# Reading an Antibody Interface on a Pyrin Domain

One tryptophan, the only one in the target, stands out in this binding site because lysines and arginines crowd around it. A binder here must offer something to a flat aromatic ring and to a strongly basic surface at once. The target is a pyrin domain-containing protein from Characoidei, a group of fishes; pyrin domains are small helical modules best known for protein–protein contacts in innate immune signalling. The binder is an antibody Fv, a heavy and a light variable domain. Every structure and binding outcome described here is a computer prediction; none has been measured in a laboratory.

Target sequence: MTTICKVLIDILDDLTGKDFKRFKWYMTDGKLNDIKSIARSKLENTSVEETVDLMIDQYKQDAGEVAEKILKNMEQNNLAEQLKNKLSEGTK

Starting binder, heavy and light chains: VH: QVQLQQSGPELVRPGVSVKISCKGSGHTFTDYETHWVRQSHVKSLEWIGVIDSFFLDTNYNQRFKGKATMTVDKSSSTAYLELARLTSEDSAIYYCSRDYIYGPAQLEYWGQGTTLTVSS VL: DIMLTQSPLSLPVSLGDQASISCRSSQGLSKSNGNPAIEWYLQKPGQSPKLLIYKVSNRASGVPDRFSGSGSGTDFILKISRVEAEDLGVYYCFQDGRNPHTFGGGTKLEIK

Predicted starting complex, target first:
Amino acid sequence: MTTICKVLIDILDDLTGKDFKRFKWYMTDGKLNDIKSIARSKLENTSVEETVDLMIDQYKQDAGEVAEKILKNMEQNNLAEQLKNKLSEGTK
Amino acid sequence: QVQLQQSGPELVRPGVSVKISCKGSGHTFTDYETHWVRQSHVKSLEWIGVIDSFFLDTNYNQRFKGKATMTVDKSSSTAYLELARLTSEDSAIYYCSRDYIYGPAQLEYWGQGTTLTVSS
Amino acid sequence: DIMLTQSPLSLPVSLGDQASISCRSSQGLSKSNGNPAIEWYLQKPGQSPKLLIYKVSNRASGVPDRFSGSGSGTDFILKISRVEAEDLGVYYCFQDGRNPHTFGGGTKLEIK
Repeated sequence: MTTICKVLIDILDDLTGKDFKRFKWYMTDGKLNDIKSIARSKLENTSVEETVDLMIDQYKQDAGEVAEKILKNMEQNNLAEQLKNKLSEGTK
Repeated sequence: QVQLQQSGPELVRPGVSVKISCKGSGHTFTDYETHWVRQSHVKSLEWIGVIDSFFLDTNYNQRFKGKATMTVDKSSSTAYLELARLTSEDSAIYYCSRDYIYGPAQLEYWGQGTTLTVSS
Repeated sequence: DIMLTQSPLSLPVSLGDQASISCRSSQGLSKSNGNPAIEWYLQKPGQSPKLLIYKVSNRASGVPDRFSGSGSGTDFILKISRVEAEDLGVYYCFQDGRNPHTFGGGTKLEIK
């Protein structure tokens, strides 16, 4: 399990169920301009762990940046900051 | 405006299963999630779980895993709660509640309730 | 499970009185994001619960401004500035910050 995978799971586990659905929603078609969408059918009934696997497959090294962008669009600024800090710790 | 109509009251024997429906109108079903809540004399309100209509994600109160099964039918704008292996402790009023998946509240719109009586 | 303890269990009032209903959680309700996830509901006899307050302090659509919510940490309060007959019933607090979501035991607002 990669460092970014563990960090993303940890962050997304802090979302409430409704907020986790909103996070997934932002990855679907037409929601955010500068990211490649993930098909709604692939995100159906997915756990946090499964969703992170899809993000890493889709976004590769950009998965952290995509997650941060989504969290900011959700006004989850505390989690976005935590994500940014945890990823910086991994590269130091 | 969101309106929720639940199926009628049920009187059943112990050990059987029952399926309660919650049909909605006045909204785009796939933008909503449906919560199930029960209310009894002994215990007040208990949250059973939630199912959304966009991702079909379910989240169950662990107390009700194995007892409750939530499903949706997108074509009829209807959510279902199936209750298995009923006992007298399952006698309660069962409510569906729906809320917009992007909204800040959880339980904004409520059905009228379905009374379940499990007789001995 | 998070236990929500409401007090008082019964609150007799005269019309026009101010009323305060307390909801105390057994643990902090937000994860590290600081999101307080308390809602308040009123249930009148023979009716479904009705949303009054969400996110601690925001009134739902159509809810009069005599209702206000406040609180932080583990302590939350619903206030009614001038009780009217239509406000009588049972008030429930509800948390969605932790799974499973849980309700308080209820506070009955009734005429003296």

Antibody residues are numbered sequentially along each chain, not by an antibody scheme. In the starting model, heavy-chain Phe54 and Phe55 pack around target Trp25, while heavy Glu33, Asp57 and Asp99 form salt bridges with target Lys21, Lys24 and Lys18. The light chain contributes one hydrogen bond, from Asn33 to target Gln76. Each step below mutates the working design, meaning the best version so far.

## 1. Heavy F55A and D57T

Both mutations fall in CDR-H2. Phe55 spreads over target Lys21, Lys24, Trp25, Thr28, Arg40, Leu43 and Glu44, and its backbone bonds to the backbone of Asn45. Asp57 forms a salt bridge with target Lys24 and a hydrogen bond to the backbone of Asn45.

The F55A and D57T variant is predicted to be a much weaker binder than the working design, which stays unchanged. The model finds no reliable placement for either new residue. A plausible reason is that alanine and threonine supply neither the aromatic surface nor the negative charge they replace, though the pair cannot say which loss matters more.

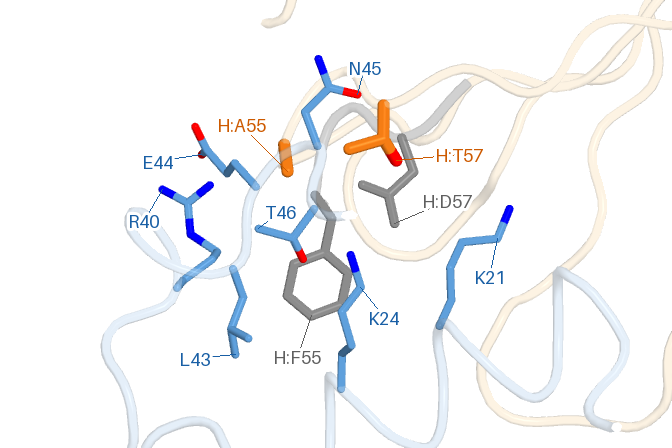
Heavy F55A and D57T laid onto the earlier design's pose, with old side chains gray, new ones orange, and target Lys21, Lys24, Arg40, Leu43, Glu44, Asn45 and Thr46 blue. Each close-up shows one of several predicted models, with close polar atoms joined by dashes; the text goes by what most predictions agree on, which may be fewer bonds.

## 2. Light N33Y

Asn33 sits in CDR-L1, where it hydrogen-bonds to target Gln76. This mutation stands alone, so its effect can be read directly.

Per the model, N33Y probably impairs recognition of the target, and the working design is kept. Tyr33 has no dependable pose, so there are no new contacts to interpret. Tyrosine is much larger than asparagine, and the likeliest explanation is that this spot has little room for the added bulk.

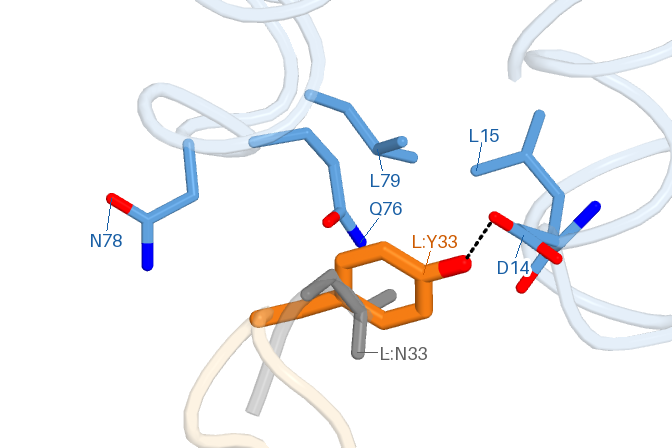
Light N33Y beside target Asp14, Leu15, Gln76, Asn78 and Leu79.

## 3. Heavy D57E and Y102E

Asp57, in CDR-H2, pairs with target Lys24 and bonds to the backbone of Asn45. Tyr102, in CDR-H3, packs on target Arg22 and Trp25 and hydrogen-bonds to Trp25.

The predicted binding outlook for D57E with Y102E is likely positive, by a large margin, and both mutations enter the working design. Glu57 keeps both of Asp57's polar contacts and also packs on Asn45. Glu102 forms a salt bridge with target Arg22 and reaches Trp25 and Tyr26. Nearby, heavy Ile101 now packs on Trp25, while Phe55 loses its backbone bond to Asn45. Added negative charge probably suits this basic surface, but the two mutations arrive together and cannot be ranked.

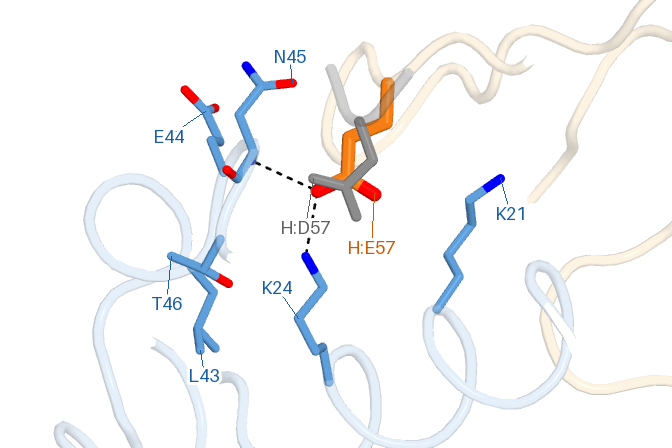
Heavy D57E beside target Lys21, Lys24, Leu43, Glu44, Asn45 and Thr46.

## 4. Heavy Y100S and P104M

Both residues belong to CDR-H3, and both touch target Lys18 through their backbones, not their side chains.

The Y100S and P104M variant is predicted to be a far weaker binder than the working design, which carries on as before. Neither Ser100 nor Met104 is placed with confidence. Since the original contacts run through the backbone, the loss of a side-chain contact does not explain the result; the mutations may disturb the loop itself, but the model does not show how.

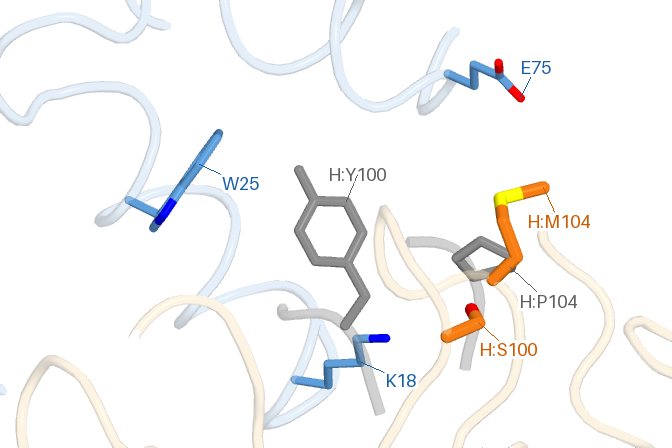
Heavy Y100S and P104M laid onto the earlier design's pose, near target Lys18, Trp25 and Glu75.

## 5. Heavy F55L and light D96L

Phe55 still covers target Lys21, Lys24, Trp25, Thr28, Arg40, Leu43 and Glu44. Asp96, in CDR-L3, only grazes target Thr16.

Per the model, F55L with D96L probably impairs recognition of the target severely, so neither is kept. Leu55 packs on Lys24, Leu43 and Glu44 but no longer on Trp25 or the other three residues, and Leu96 makes no lasting contact. Leucine is greasy but smaller than phenylalanine and not aromatic, which probably leaves much of this surface uncovered.

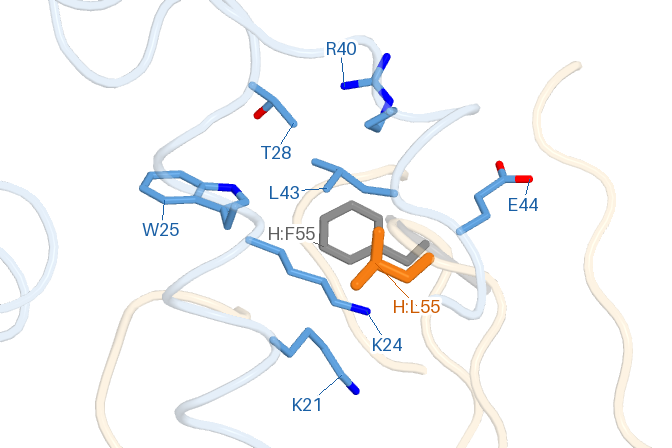
Heavy F55L beside target Lys21, Lys24, Trp25, Thr28, Arg40, Leu43 and Glu44.

## 6. Heavy F55D and I101L

Here Phe55, with the same broad footprint, becomes an acid. Ile101, in CDR-H3, packs on target Lys21 and Trp25 and becomes leucine.

The predicted binding outlook for F55D with I101L is likely negative, and strongly so; the working design stands. No trustworthy pose emerges for either residue. Aspartate could in principle attract the nearby lysines, but it is small and polar, and probably cannot replace an aromatic ring against tryptophan. I101L is not tested separately, so its share is unknown.

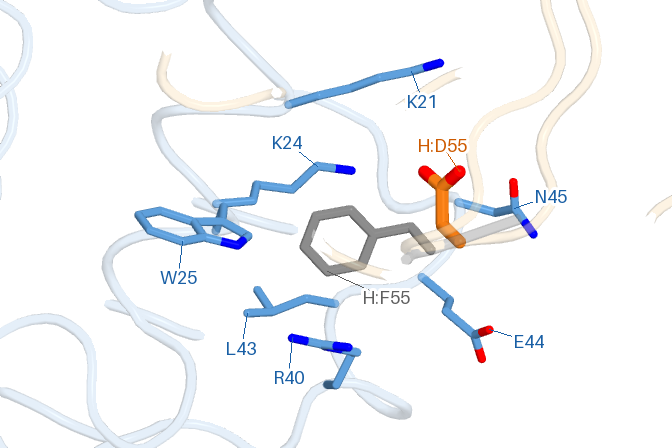
Heavy F55D beside target Lys21, Lys24, Trp25, Arg40, Leu43, Glu44 and Asn45.

## 7. Heavy D52Y and light G97H

Asp52, in CDR-H2, packs on target Lys21 and forms a salt bridge with it. Gly97, in CDR-L3, just brushes target Thr16.

The D52Y and G97H variant is predicted to be a weaker binder than the working design, and is set aside. Tyr52 still packs on Lys21 but, being neutral, cannot form the salt bridge; this is the likeliest cost. His97 finds no steady partner. The surroundings also shift: heavy Glu57 gains a salt bridge with Lys21 and Ile101 a backbone bond to Arg22, while Glu33 loses its salt bridge with Lys21 and Ile101 its packing there.

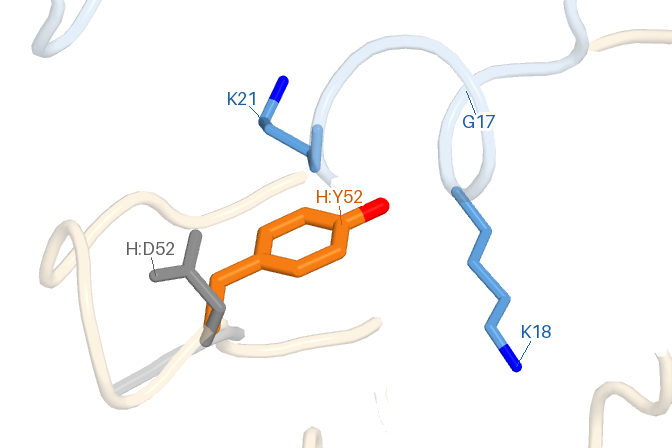
Heavy D52Y beside target Gly17, Lys18 and Lys21.

## 8. Heavy D52I and light N35G

The same Asp52 is now replaced by a purely greasy residue. Asn35, in CDR-L1, lightly touches target Asp19 and Gln76.

Per the model, D52I with N35G probably impairs recognition of the target, this time by a wide margin, and the working design does not change. Ile52 packs on Lys21 without a salt bridge, Gly35 makes no steady contact, and heavy Ile101 no longer packs on Lys21. As with tyrosine, the missing negative charge is a reasonable suspect, although N35G may contribute.

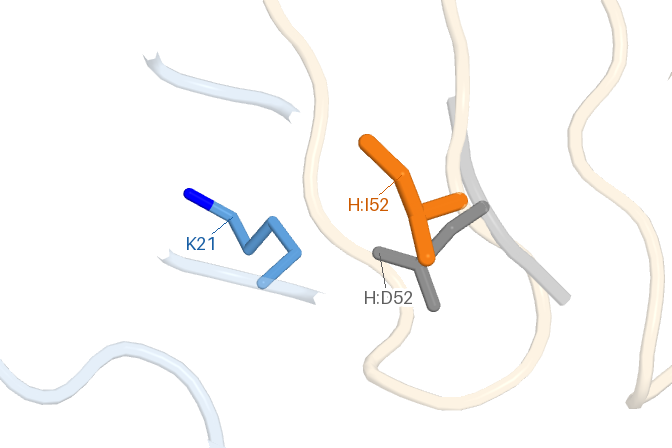
Heavy D52I beside target Lys21.

## 9. Light S32K and N33L

These neighbours lie in CDR-L1. Ser32 skims target Asp14, Asn78 and Gln82. Asn33 now hydrogen-bonds to the backbone of Asp14 and packs on Leu79.

The predicted binding outlook for S32K with N33L is likely neutral: the variant ranks about level with the working design, and the mutations are not carried forward. Lys32 and Leu33 each make only slight contact with Asp14. The modelled contacts shrink without a matching penalty, which suggests that this edge contributes modestly, unless one mutation offsets the other.

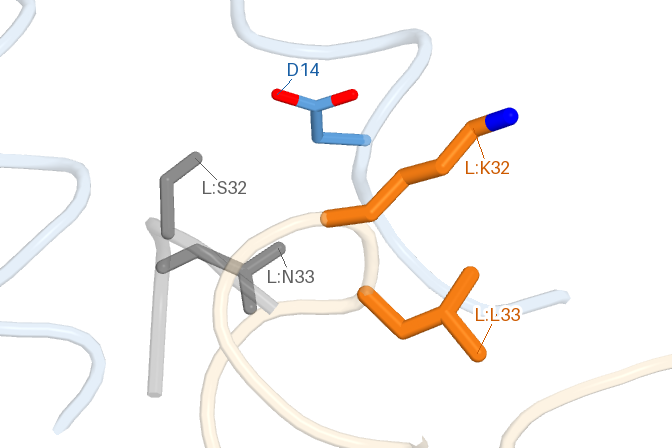
Light S32K and N33L beside target Asp14, with the old binder laid onto the new pose.

## 10. Heavy E102P

Glu102, in CDR-H3, forms a salt bridge and a backbone hydrogen bond with target Arg22, packs on Trp25 and Tyr26, and hydrogen-bonds to Tyr26. This mutation is made alone.

The E102P variant is predicted to be a stronger binder than the working design, and proline is carried forward. Pro102 keeps the backbone bond to Arg22 and the packing on Trp25, but loses the salt bridge and both contacts with Tyr26. Heavy Gly103 gains a backbone bond to Arg22. On balance the listed contacts do not explain the gain, a reminder that counting interactions is not the same as predicting affinity.

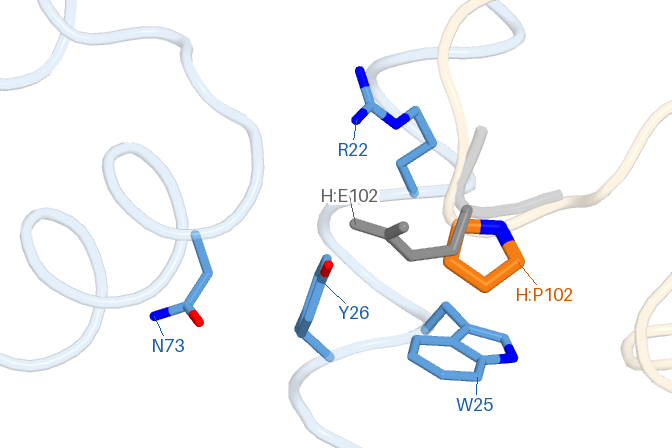
Heavy E102P beside target Arg22, Trp25, Tyr26 and Asn73.

## 11. Heavy F55D and Y100F

F55D returns, now alongside a CDR-H3 mutation. Phe55 has its usual wide footprint, and Tyr100 bonds to target Lys18 through its backbone.

Per the model, F55D with Y100F probably impairs recognition of the target by a large margin, so the working design is retained. Neither new residue settles into a dependable pose. The loss of aromatic packing at position 55 is again a likely contributor, while the effect of Y100F stays hidden behind it.

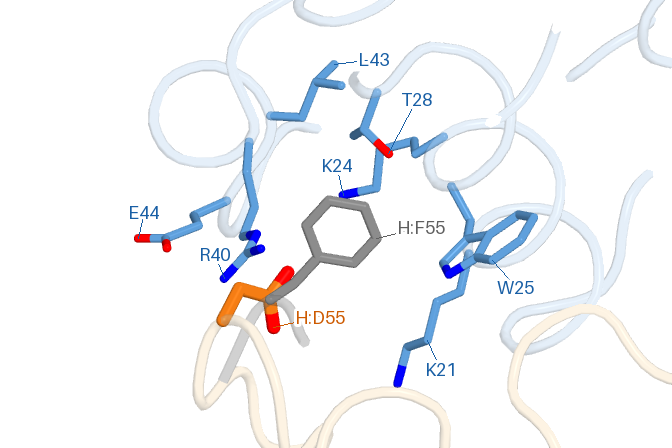
Heavy F55D laid onto the earlier design's pose, near target Lys21, Lys24, Trp25, Thr28, Arg40, Leu43 and Glu44.

## 12. Heavy F54M and F55D

Both CDR-H2 phenylalanines change together. Phe54 packs on target Trp25, Thr28 and Arg40, next to the larger patch covered by Phe55.

The predicted binding outlook for F54M with F55D is likely negative, and by a wide margin; neither mutation is adopted. The model gives no confident position for Met54 or Asp55. Removing both aromatic rings probably strips much of the cover from Trp25, but the pair does not show how methionine alone would fare.

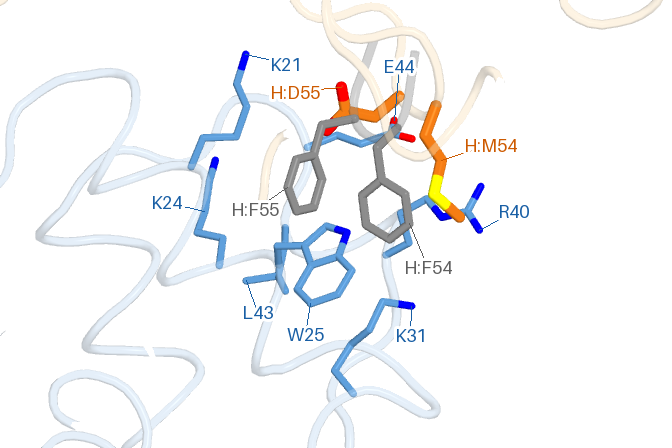
Heavy F54M and F55D laid onto the earlier design's pose, near target Lys21, Lys24, Trp25, Lys31, Arg40, Leu43 and Glu44.

## 13. Heavy Y100E and light R98M

Tyr100, in CDR-H3, touches target Lys18 only through its backbone. Arg98, in CDR-L3, has no steady contact with the target.

The Y100E and R98M variant is predicted to be a stronger binder than the working design, and both mutations are carried forward. Glu100 keeps the backbone bond to Lys18, and Met98 remains without a lasting contact. Elsewhere, heavy Asp31 now packs on and hydrogen-bonds to Trp25, and Glu33 packs on Lys21. Together the mutations remove a positive charge and add a negative one, which may suit a basic target, but neither can claim the gain alone.

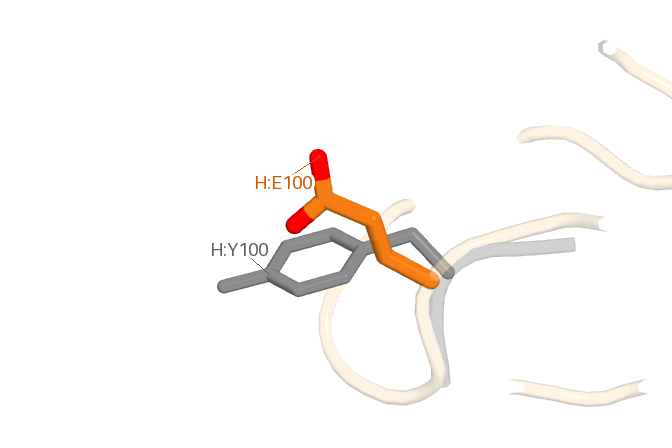
Heavy Y100E, with no target residue close enough to be drawn.

## 14. Heavy E33L and P104L

Glu33, in CDR-H1, packs on target Lys18 and Lys21 and forms a salt bridge with Lys21. Pro104, in CDR-H3, lightly touches Lys18 and Arg22.

Per the model, E33L with P104L probably impairs recognition of the target severely, and the working design remains. Leu33 still packs on both lysines, but its salt bridge is gone, a likely part of the cost. Leu104 makes slight contact with Arg22, Met74 and Glu75. Heavy Ile101 also stops packing on Lys21, and light Lys55 moves away from the like-charged Arg22.

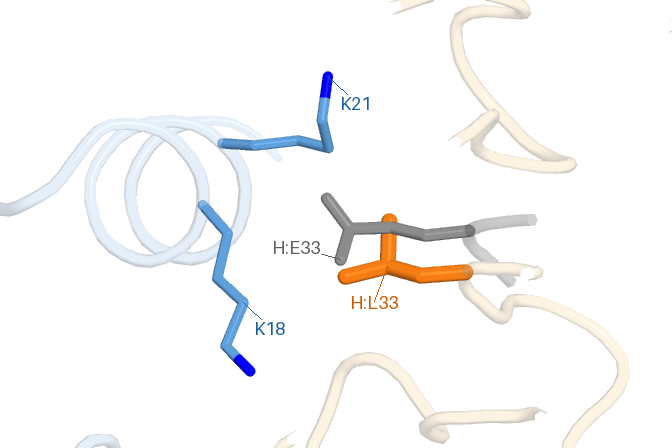
Heavy E33L beside target Lys18 and Lys21.

## 15. Heavy I101E and P102L

These CDR-H3 neighbours both face the tryptophan. Ile101 packs on target Lys21 and Trp25; Pro102 packs on Trp25 and bonds to Arg22 through its backbone.

The predicted binding outlook for I101E with P102L is likely negative, by a large margin, so both are dropped. Leu102 reproduces the contacts of Pro102, whereas Glu101 only grazes Lys18, Lys21, Arg22 and Trp25. Heavy Asp31 loses its packing on Trp25, and Glu33 and Phe55 lose theirs on Lys21. An acid among basic residues looks sensible on paper, but here it probably costs greasy packing.

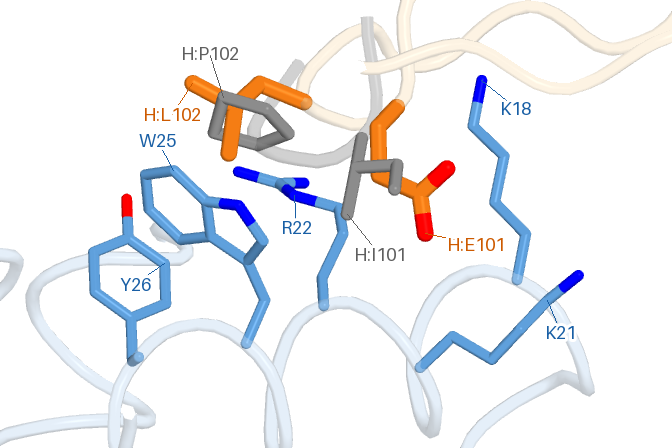
Heavy I101E and P102L beside target Lys18, Lys21, Arg22, Trp25 and Tyr26.

## 16. Heavy F54V and light N33E

Phe54 packs on target Trp25, Thr28 and Arg40. Light Asn33 now bonds to Asn78 through its backbone and packs on Leu79.

The F54V and N33E variant is predicted to be a much weaker binder than the working design, and is not adopted. Val54 keeps its packing on Trp25 and Arg40 and gains a backbone bond to Arg40, but loses Thr28. Glu33 makes no steady contact, while light Ser32 gains a backbone bond to Asp14. Valine's smaller, non-aromatic side chain probably covers the tryptophan less well, though N33E may share the blame.

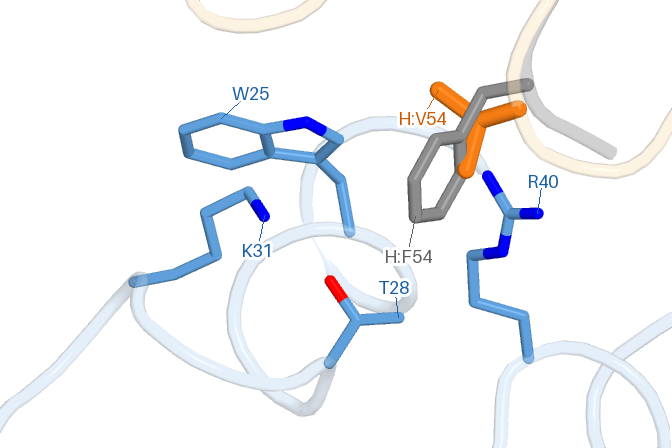
Heavy F54V beside target Trp25, Thr28, Lys31 and Arg40.

## The best design

The best design overall is the one reached with Y100E and R98M. It differs from the start by heavy D57E, Y100E and Y102P and light R98M, and is predicted to bind far better than the starting antibody.

Final binder, heavy and light chains: VH: QVQLQQSGPELVRPGVSVKISCKGSGHTFTDYETHWVRQSHVKSLEWIGVIDSFFLETNYNQRFKGKATMTVDKSSSTAYLELARLTSEDSAIYYCSRDEIPGPAQLEYWGQGTTLTVSS VL: DIMLTQSPLSLPVSLGDQASISCRSSQGLSKSNGNPAIEWYLQKPGQSPKLLIYKVSNRASGVPDRFSGSGSGTDFILKISRVEAEDLGVYYCFQDGMNPHTFGGGTKLEIK

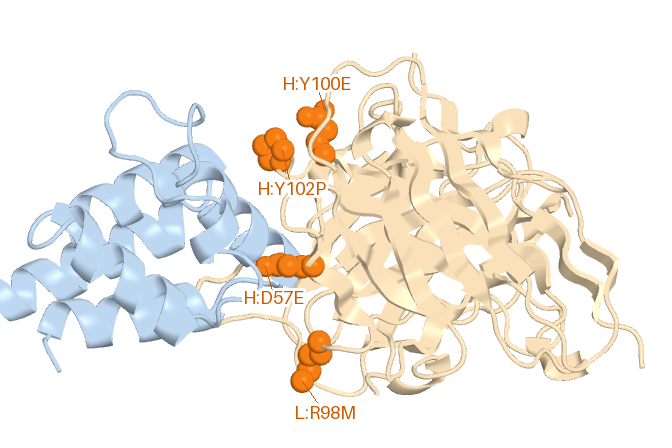
The whole final complex, with the target pale blue, the binder pale orange, and side chains that differ from the start shown as orange spheres.

## What this target wants from a binder

The predictions favor an aromatic clamp on Trp25 surrounded by acids. Heavy position 55 is the most consistent case: alanine, leucine and aspartate all accompany large predicted losses, although always with a second mutation. Phenylalanine is the residue to keep there, and also at position 54, where methionine and valine fare badly in pairs. Position 101 appears to want a greasy side chain; isoleucine is the safe choice, since leucine and glutamate have been tried only in losing pairs.

Around this clamp, the lysines call for negative charge. Heavy Glu33 and Asp52 pair with Lys21, and neutral replacements at either position accompany predicted losses. Glu57 pairs with Lys24 and is favored, with the caution that it arrived alongside another mutation. Asp99 pairs with Lys18 and, though never varied, fits the same logic. Charge is not a universal remedy, however: acids at 55 and 101 sit in variants that lose badly, and at 102 proline is predicted to beat glutamate in a direct comparison.

Position 100 favors glutamate over tyrosine, subject to its pairing with R98M, while serine and phenylalanine appear only in losing pairs. Position 104 is best left as proline, because both replacements come with large losses, again in company. On the light chain, Asn33 should not become tyrosine, the one replacement there tested alone. The predictions therefore favor keeping the aromatic and greasy core intact, placing acids where they can reach a lysine, and avoiding bulk at the light-chain edge.